Designing a nanobody against a Knr4/Smi1-like domain-containing protein

The starting design was a 117-residue nanobody (VHH), modelled against the helices and a neighbouring strand of a Knr4/Smi1-like domain-containing protein. All structures and effects here came from prediction rather than measurement, so real binding may differ.

Target sequence: MNKEEIRKNIHELEERLNIIFPQLYIDFLSEINDGDVFEIDNSGVSLYSYSDLEERNRTYQIRDYEPNYFMIGQDGDLGYFINTSNPKDNSIYSNDLGALGSLEMKKESASIFDFIGKTW

Starting nanobody: QLQLVESGGGLVQAGGSLRLSCTASGSSNYMGWFRQGPGKEREFVASILTSGSFRYYVDSVKGRFTISRDNAKNTLYLQMNSLKSEDTAVYYCAALTFDGGILKFHWGKGTRVTVSS

Predicted starting complex, target first:
Amino acid sequence: MNKEEIRKNIHELEERLNIIFPQLYIDFLSEINDGDVFEIDNSGVSLYSYSDLEERNRTYQIRDYEPNYFMIGQDGDLGYFINTSNPKDNSIYSNDLGALGSLEMKKESASIFDFIGKTW
Amino acid sequence: QLQLVESGGGLVQAGGSLRLSCTASGSSNYMGWFRQGPGKEREFVASILTSGSFRYYVDSVKGRFTISRDNAKNTLYLQMNSLKSEDTAVYYCAALTFDGGILKFHWGKGTRVTVSS
């Protein structure tokens, strides 16, 4: 699948879910187009491909517990999220998957690229 | 290993211009510029896809900064115009590579930009 097709599919996902992804996350997904998950080197962190996003968010019931966020990856019981209520917020957040809706999101990085590049 | 070498930083008066360059030792999936001002977190500035088709800027630099690349020279550029004191930072070139399901992020060493009022 080429990058233009991936961008189109991401846009269709946004329309179907009635959400807007941060632009830097869209750019990241459009450059990374293969596999079921992406692993951040030397970290244990997995990021989902665009094709897994909807199913993973359904499985963890993110819409029910955190309607302003969208899950994009995990490290065991720690989930990683983007803000979908403010498309200008490119930050990456984390939360304990067992405590969704009860704890505030923790800001981890200012962008997906800074998140991938942080020291793990 | 991908290597990134920045140049073009310096001291400039407010309202002035600088052009940053970053030479990469190989191709990458995504390149961009980040900056870290005194006492601040590193922040995204601008990015460009390998094709050059899509460019993105943080709001604070839109209309003043232009990202571009020269594929023949494997070089990324940031043209910075109408500079302000809040643009003072170390500017880092960054690249993302993806191989075999493994994401790697590559930073340059940075180039210092100081905007005097």

Numbering is sequential along each chain, with no antibody scheme applied. Much of the interface came from the binder's CDR3 loop. Its Leu103 sat among target Phe28, Phe38, Ile40 and Ile116 and made backbone hydrogen bonds with target Glu39 and Asp41, a pairing that binder Gly101 extended. Binder Leu96, Phe98 and Phe105 covered more hydrophobic surface, including target Ile32 and Phe113. Outside that loop, binder Asn29, Tyr30, Leu49, Phe54 and Tyr56 met the target's helices.

Each trial was built on the incumbent, the best design up to that point, and compared with it.

1. The model suggested that Y56M did not appreciably affect recognition of the target. Binder Tyr56 had rested on target Leu24 and hydrogen-bonded to target Asn90. Methionine, lacking the hydroxyl, gave up that bond but kept Leu24 and reached target Ala110. The nanobody shifted, and its Tyr30 picked up target Leu24 and Phe28, so gains may have offset losses. The starting design remained the incumbent.

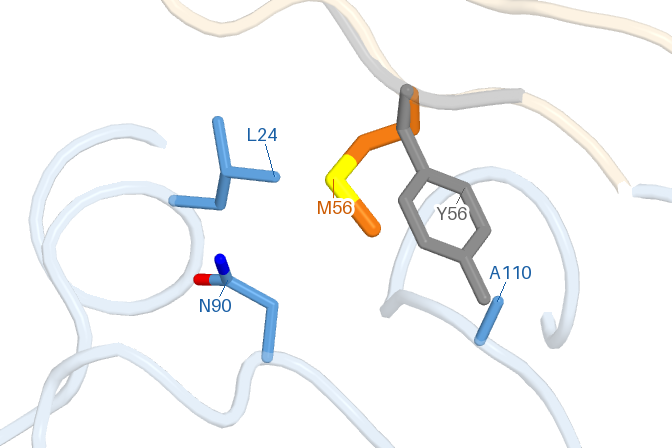
Y56M with the old binder laid onto the new pose, showing the old side chain in gray, the new one in orange, and target Leu24, Asn90 and Ala110 in blue. Only one of the repeated predictions is pictured each time, with dashes for its possible hydrogen bonds; the discussion ignores those that don't recur across predictions.

2. For the L96A variant, predicted affinity fell relative to the incumbent. Binder Leu96 had touched target Phe28, Phe113 and Ile116, whereas alanine made no lasting contact and the binder moved. A methyl group was probably too short to reach that hydrophobic patch, and leucine stayed.

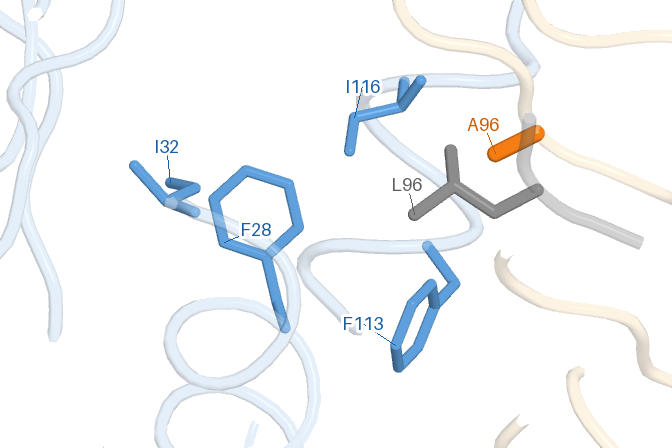
L96A beside target Phe28, Ile32, Phe113 and Ile116.

3. The modelled complex suggested that F54E left binding about where the incumbent had it. Binder Phe54 had lain against target Arg7, while the glutamate ended up near the likewise negative target Asp27. That looked unfavourable, so I took the position to be fairly forgiving. The replacement was not kept.

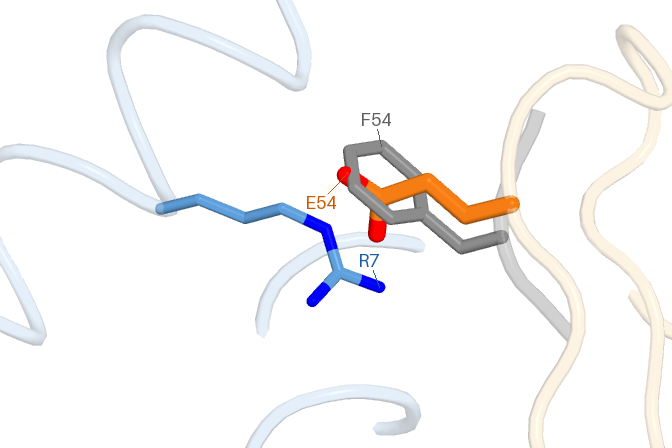
F54E shown with target Arg7.

4. With S47F/L103D, the binder's predicted hold on the target loosened greatly. Binder Ser47 had only grazed target Leu24, while Leu103 had filled the hydrophobic site around target Phe28 and Phe38. The variant could not be placed reliably, leaving no new contacts to interpret. Burying a carboxylate is costly, but the added bulk at binder position 47 could also have contributed.

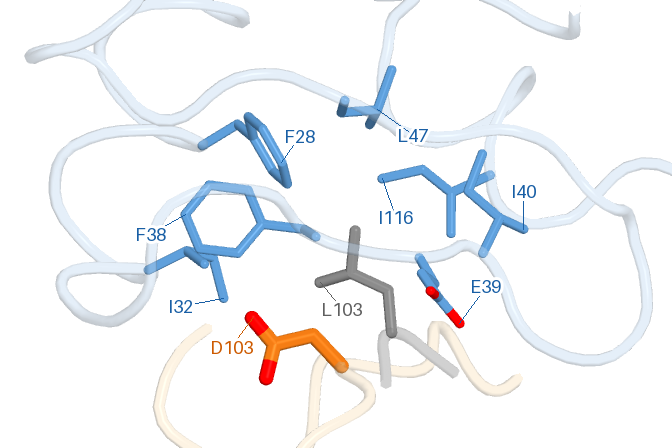
L103D, with the variant laid onto the earlier design's pose, among target residues including Phe28, Phe38, Ile40 and Ile116.

5. My read on L103H from the prediction was a probable loss in affinity. Histidine kept target Phe38 and hydrogen-bonded to the backbone of target Val37, but lost leucine's contacts with target Phe28, Ile40 and Ile116. The backbone pairing through binder positions 101 and 103 went too. The polar ring apparently could not settle where leucine had.

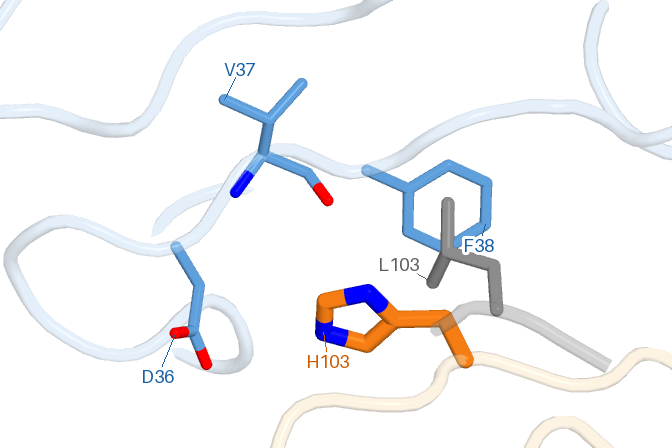
L103H near target Asp36, Val37 and Phe38, with the old binder laid onto the new pose.

6. Computed binding by the S47K variant trailed that of the incumbent. Where serine had hardly reached target Leu24, lysine formed a salt bridge with target Asp27 and leaned on target Phe113. Meanwhile, binder Leu96 lost Phe113. The new ion pair may not have repaid the cost of fitting a long, charged side chain beside hydrophobic surface.

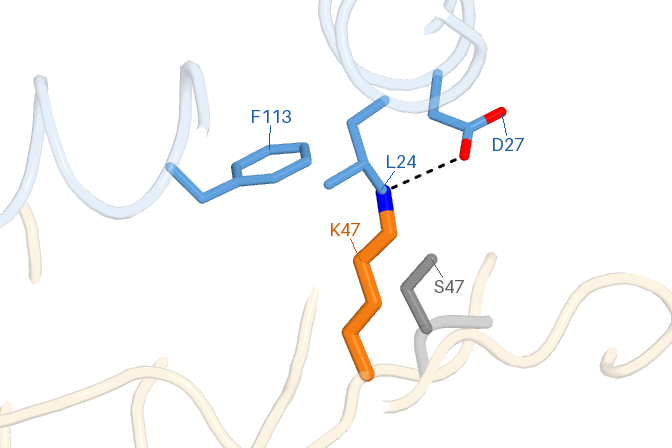
S47K with target Leu24, Asp27 and Phe113.

7. The model suggested that Y30L/L103R severely hindered recognition of the target. Binder Tyr30 had contacted target Phe113, and binder Leu103 had occupied the hydrophobic site, but no trustworthy arrangement emerged for the variant. Arginine seemed a poor match for such nonpolar surroundings, although its effect could not be separated from the loss of the tyrosine.

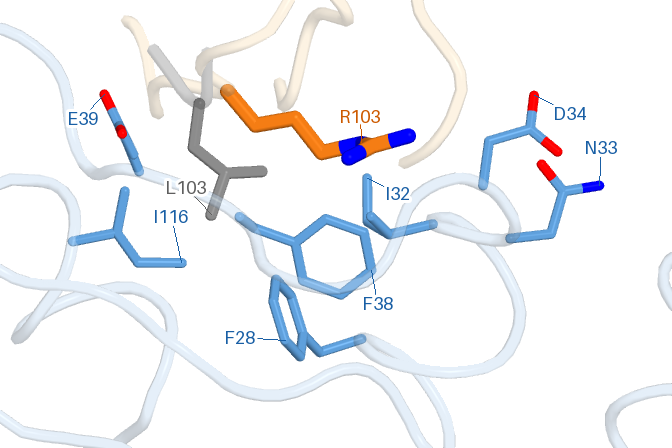
L103R, with the variant laid onto the earlier design's pose, near target residues including Phe28, Ile32, Phe38 and Ile116.

8. For T50S/L103E, expected affinity dropped below the incumbent's. Binder Thr50 had only brushed target Lys3 and Glu31, and serine gained a hydrogen bond to Lys3. Binder Glu103 kept only target Phe38 from leucine's contacts, lost the backbone pairing and approached the like charge of target Asp36. The nanobody shifted, its Leu96 trading target Phe28 and Phe113 for Phe38. I suspected the glutamate, though neither replacement was tested alone.

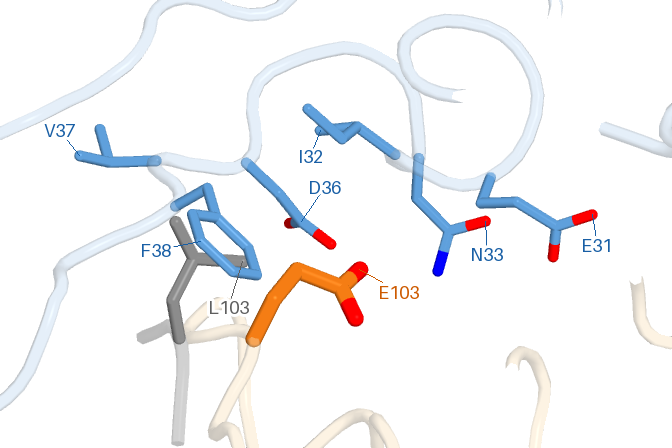
L103E near target residues including Ile32, Asp36, Val37 and Phe38, with the old binder laid onto the new pose.

9. The modelled complex suggested that L103F loosened binding compared with the incumbent. Phenylalanine still met target Phe38 and Ile116, but contact with target Phe28 and Ile40 disappeared along with this residue's backbone hydrogen bonds. Binder Leu96 and Phe98 also lost some packing. Hydrophobicity alone was evidently insufficient, perhaps because the large, flat ring kept the loop from seating against the strand.

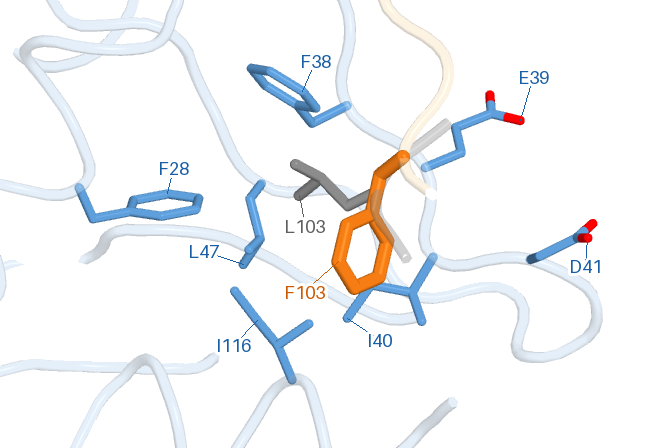
L103F among target residues including Phe28, Phe38, Ile40 and Ile116.

10. With I102L, the binder's predicted hold was essentially unchanged. Leucine lay against target Glu39 and Asp41 just as isoleucine had, suggesting that branching mattered little here. Binder Thr50 and Trp107 gained hydrogen bonds to the target, while binder Asn29 lost its bond and Leu96 slipped off target Phe113. Isoleucine stayed.

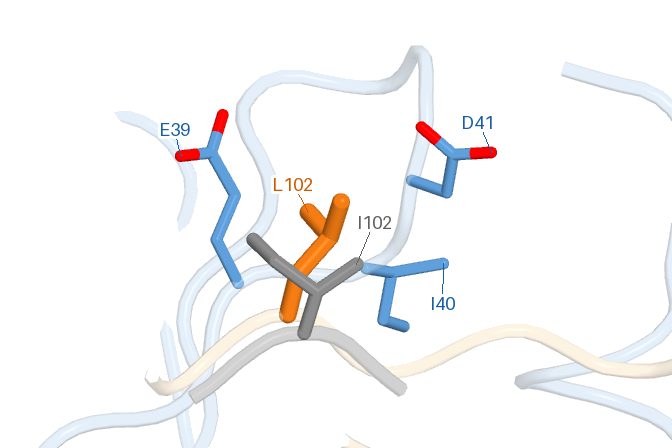
I102L alongside target Glu39, Ile40 and Asp41.

11. I read the prediction for I102L/L103D as a likely loss in affinity. The binder moved, its residue 102 no longer held target Glu39 and Asp41, and its Asp103 retained only target Phe38, with the backbone pairing gone. Since I102L alone had been neutral, aspartate was the likely cause, plausibly because a short, charged group could not fill the hydrophobic site.

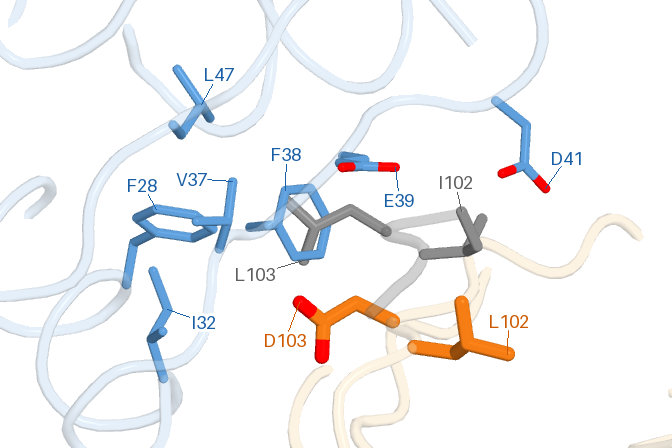
I102L/L103D with target residues including Phe28, Phe38, Glu39 and Asp41.

12. Predicted binding by the F98I variant far surpassed that of the incumbent. Isoleucine touched target Ile32 and Phe38, exactly as phenylalanine had. The differences lay elsewhere: binder Leu103 added packing against target Glu39 and Leu47, while binder Asn29 lost its hydrogen bond and Leu96 lost target Phe113. The smaller side chain may have let the loop seat more deeply, though the contacts hardly explained so large a gain. F98I was carried forward in the new incumbent.

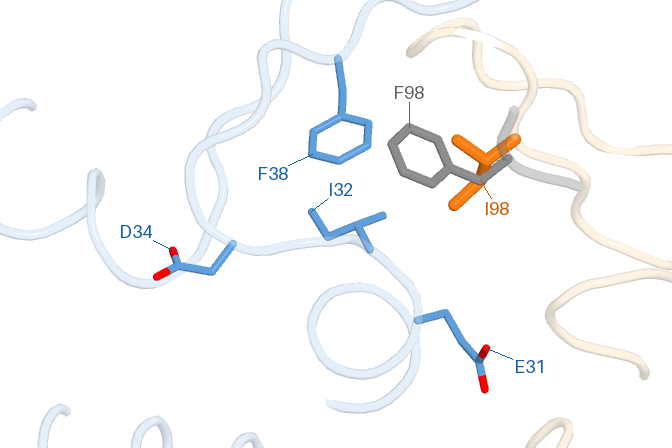
F98I beside target Glu31, Ile32, Asp34 and Phe38.

13. According to the model, Y30L/F54Q strongly hindered recognition of the target. In this incumbent, binder Tyr30 spanned target Asp27, Glu31 and Phe113, and leucine kept only Phe113. Binder Gln54 gave up target Arg7 and merely skimmed Gln23 and Asp27, and a salt bridge from binder Asp59 to target Lys88 vanished. The earlier tolerance of F54E pointed toward the missing tyrosine, but Y30L was never isolated.

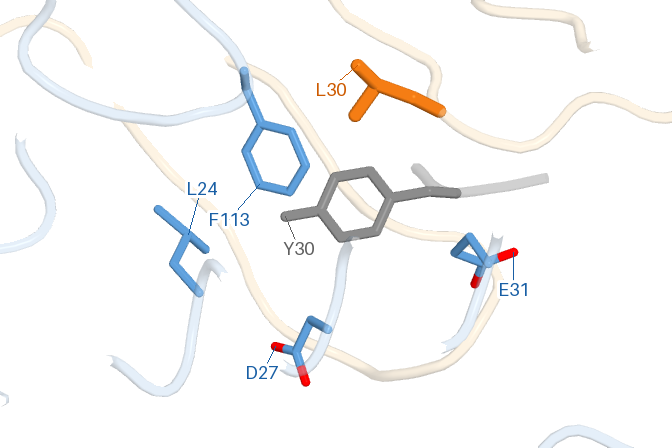
Y30L with target Leu24, Asp27, Glu31 and Phe113.

14. For the L96I variant, computed affinity declined relative to the incumbent. Leucine had contacted target Phe28 and Ile116, whereas isoleucine met target Phe113 instead. Binder Leu103 also lost the packing against target Glu39 and Leu47 that had arrived with F98I. Together with L96A, this suggested that the position needed both leucine's reach and its shape.

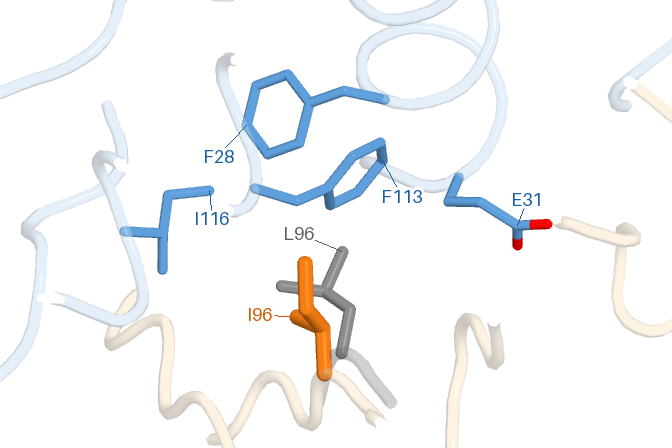
L96I near target Phe28, Glu31, Phe113 and Ile116.

15. The modelled complex indicated that N29D made no real change to binding. Binder Asn29 had been only marginally in touch with target Glu31. Aspartate formed a salt bridge with target Lys3 but also sat near the negative Glu31, so attraction and repulsion may have cancelled. Asparagine was retained.

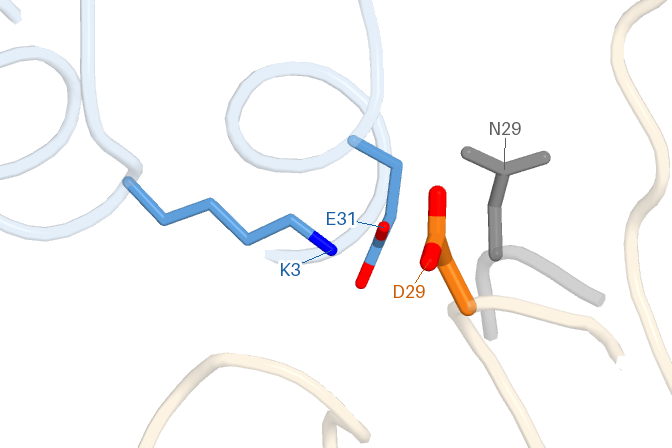
N29D with target Lys3 and Glu31.

16. With S51R/F105M, the binder's predicted hold on the target tightened. Binder position 51 had no persistent target contact as either serine or arginine, and Met105 covered the same target Phe113, Ile116 and Gly117 as phenylalanine had. Binder Tyr30 lost target Asp27. These contacts did not explain the gain. Flexible methionine might have fitted better, or arginine might have been drawn to the acidic target from a distance, but neither was tested alone. Both joined F98I in the incumbent.

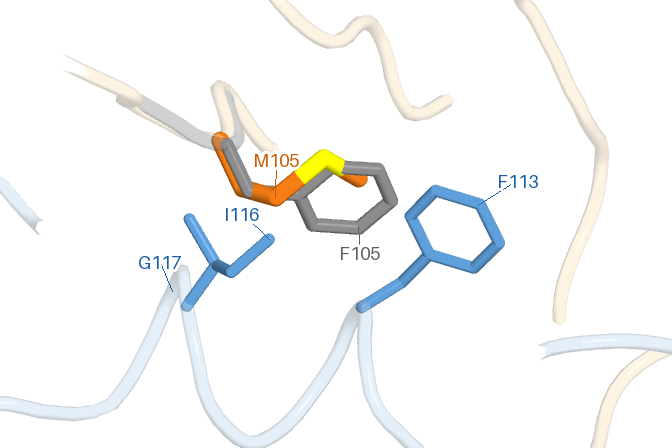
F105M against target Phe113, Ile116 and Gly117.

17. My reading of the model for L103I/K104R was that affinity probably fell. Binder Ile103 preserved the backbone pairing and contact with target Phe28, Phe38 and Ile116, but no longer packed against Glu39, Ile40 or Leu47. Binder Arg104 added a salt bridge to target Asp41, which lysine had simply touched, and binder Tyr56 moved from target Leu24 to Asp27. Isoleucine, branching closer to the backbone, seemed to fill the site less completely.

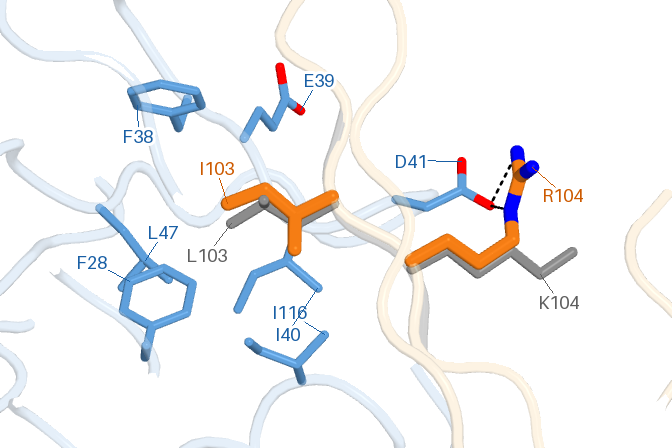
L103I/K104R with target residues including Phe38, Ile40, Asp41 and Leu47.

18. Predicted binding by the K104R variant resembled that of the incumbent. Arginine kept lysine's contact with target Asp41 and again formed the salt bridge, which may have been worth little in competition with water. It was not kept, and its neutrality pointed to L103I as the source of the loss in trial 17.

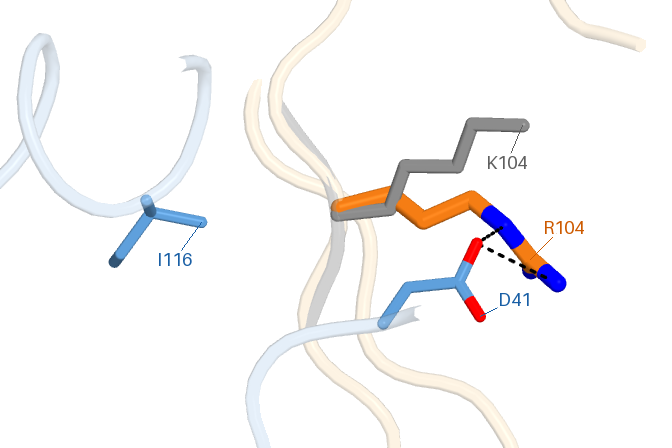
K104R with target Asp41 and Ile116.

The best design overall was F98I/S51R/F105M, from trial 16. It was predicted to bind far better than the start, with a confidently modelled interface.

Final nanobody: QLQLVESGGGLVQAGGSLRLSCTASGSSNYMGWFRQGPGKEREFVASILTRGSFRYYVDSVKGRFTISRDNAKNTLYLQMNSLKSEDTAVYYCAALTIDGGILKMHWGKGTRVTVSS

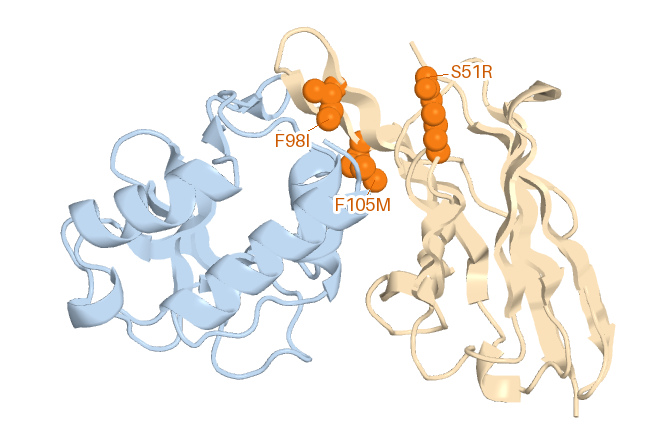
The whole final complex, with the target in pale blue, the binder in pale orange and the side chains changed by F98I/S51R/F105M as orange spheres.

For this target, the predictions favoured a CDR3 that paired its backbone with target Glu39 and Asp41 while fitting nonpolar side chains onto the surface around target Phe28, Phe38 and Ile116. Binder position 103 was central and wanted leucine, as did position 96. Position 98 did much better with isoleucine than phenylalanine, and methionine suited 105, at least alongside Arg51. Binder Tyr30, on target Phe113, looked worth preserving, since both variants lacking it fared very badly, albeit with other replacements present. Around this core, the final model had salt bridges from binder Glu41, Arg42 and Asp59 to target Lys107, Asp114 and Lys88, respectively, whose value was not tested.

The predictions argued against charged, polar, aromatic or beta-branched residues at binder position 103, against shortening or rebranching Leu96, and against lysine at 47. Binder positions 29, 54, 56, 102 and 104 tolerated the single replacements tried without improving. Replacements that made a new salt bridge brought no predicted benefit, so I would put the shape of the hydrophobic fit first.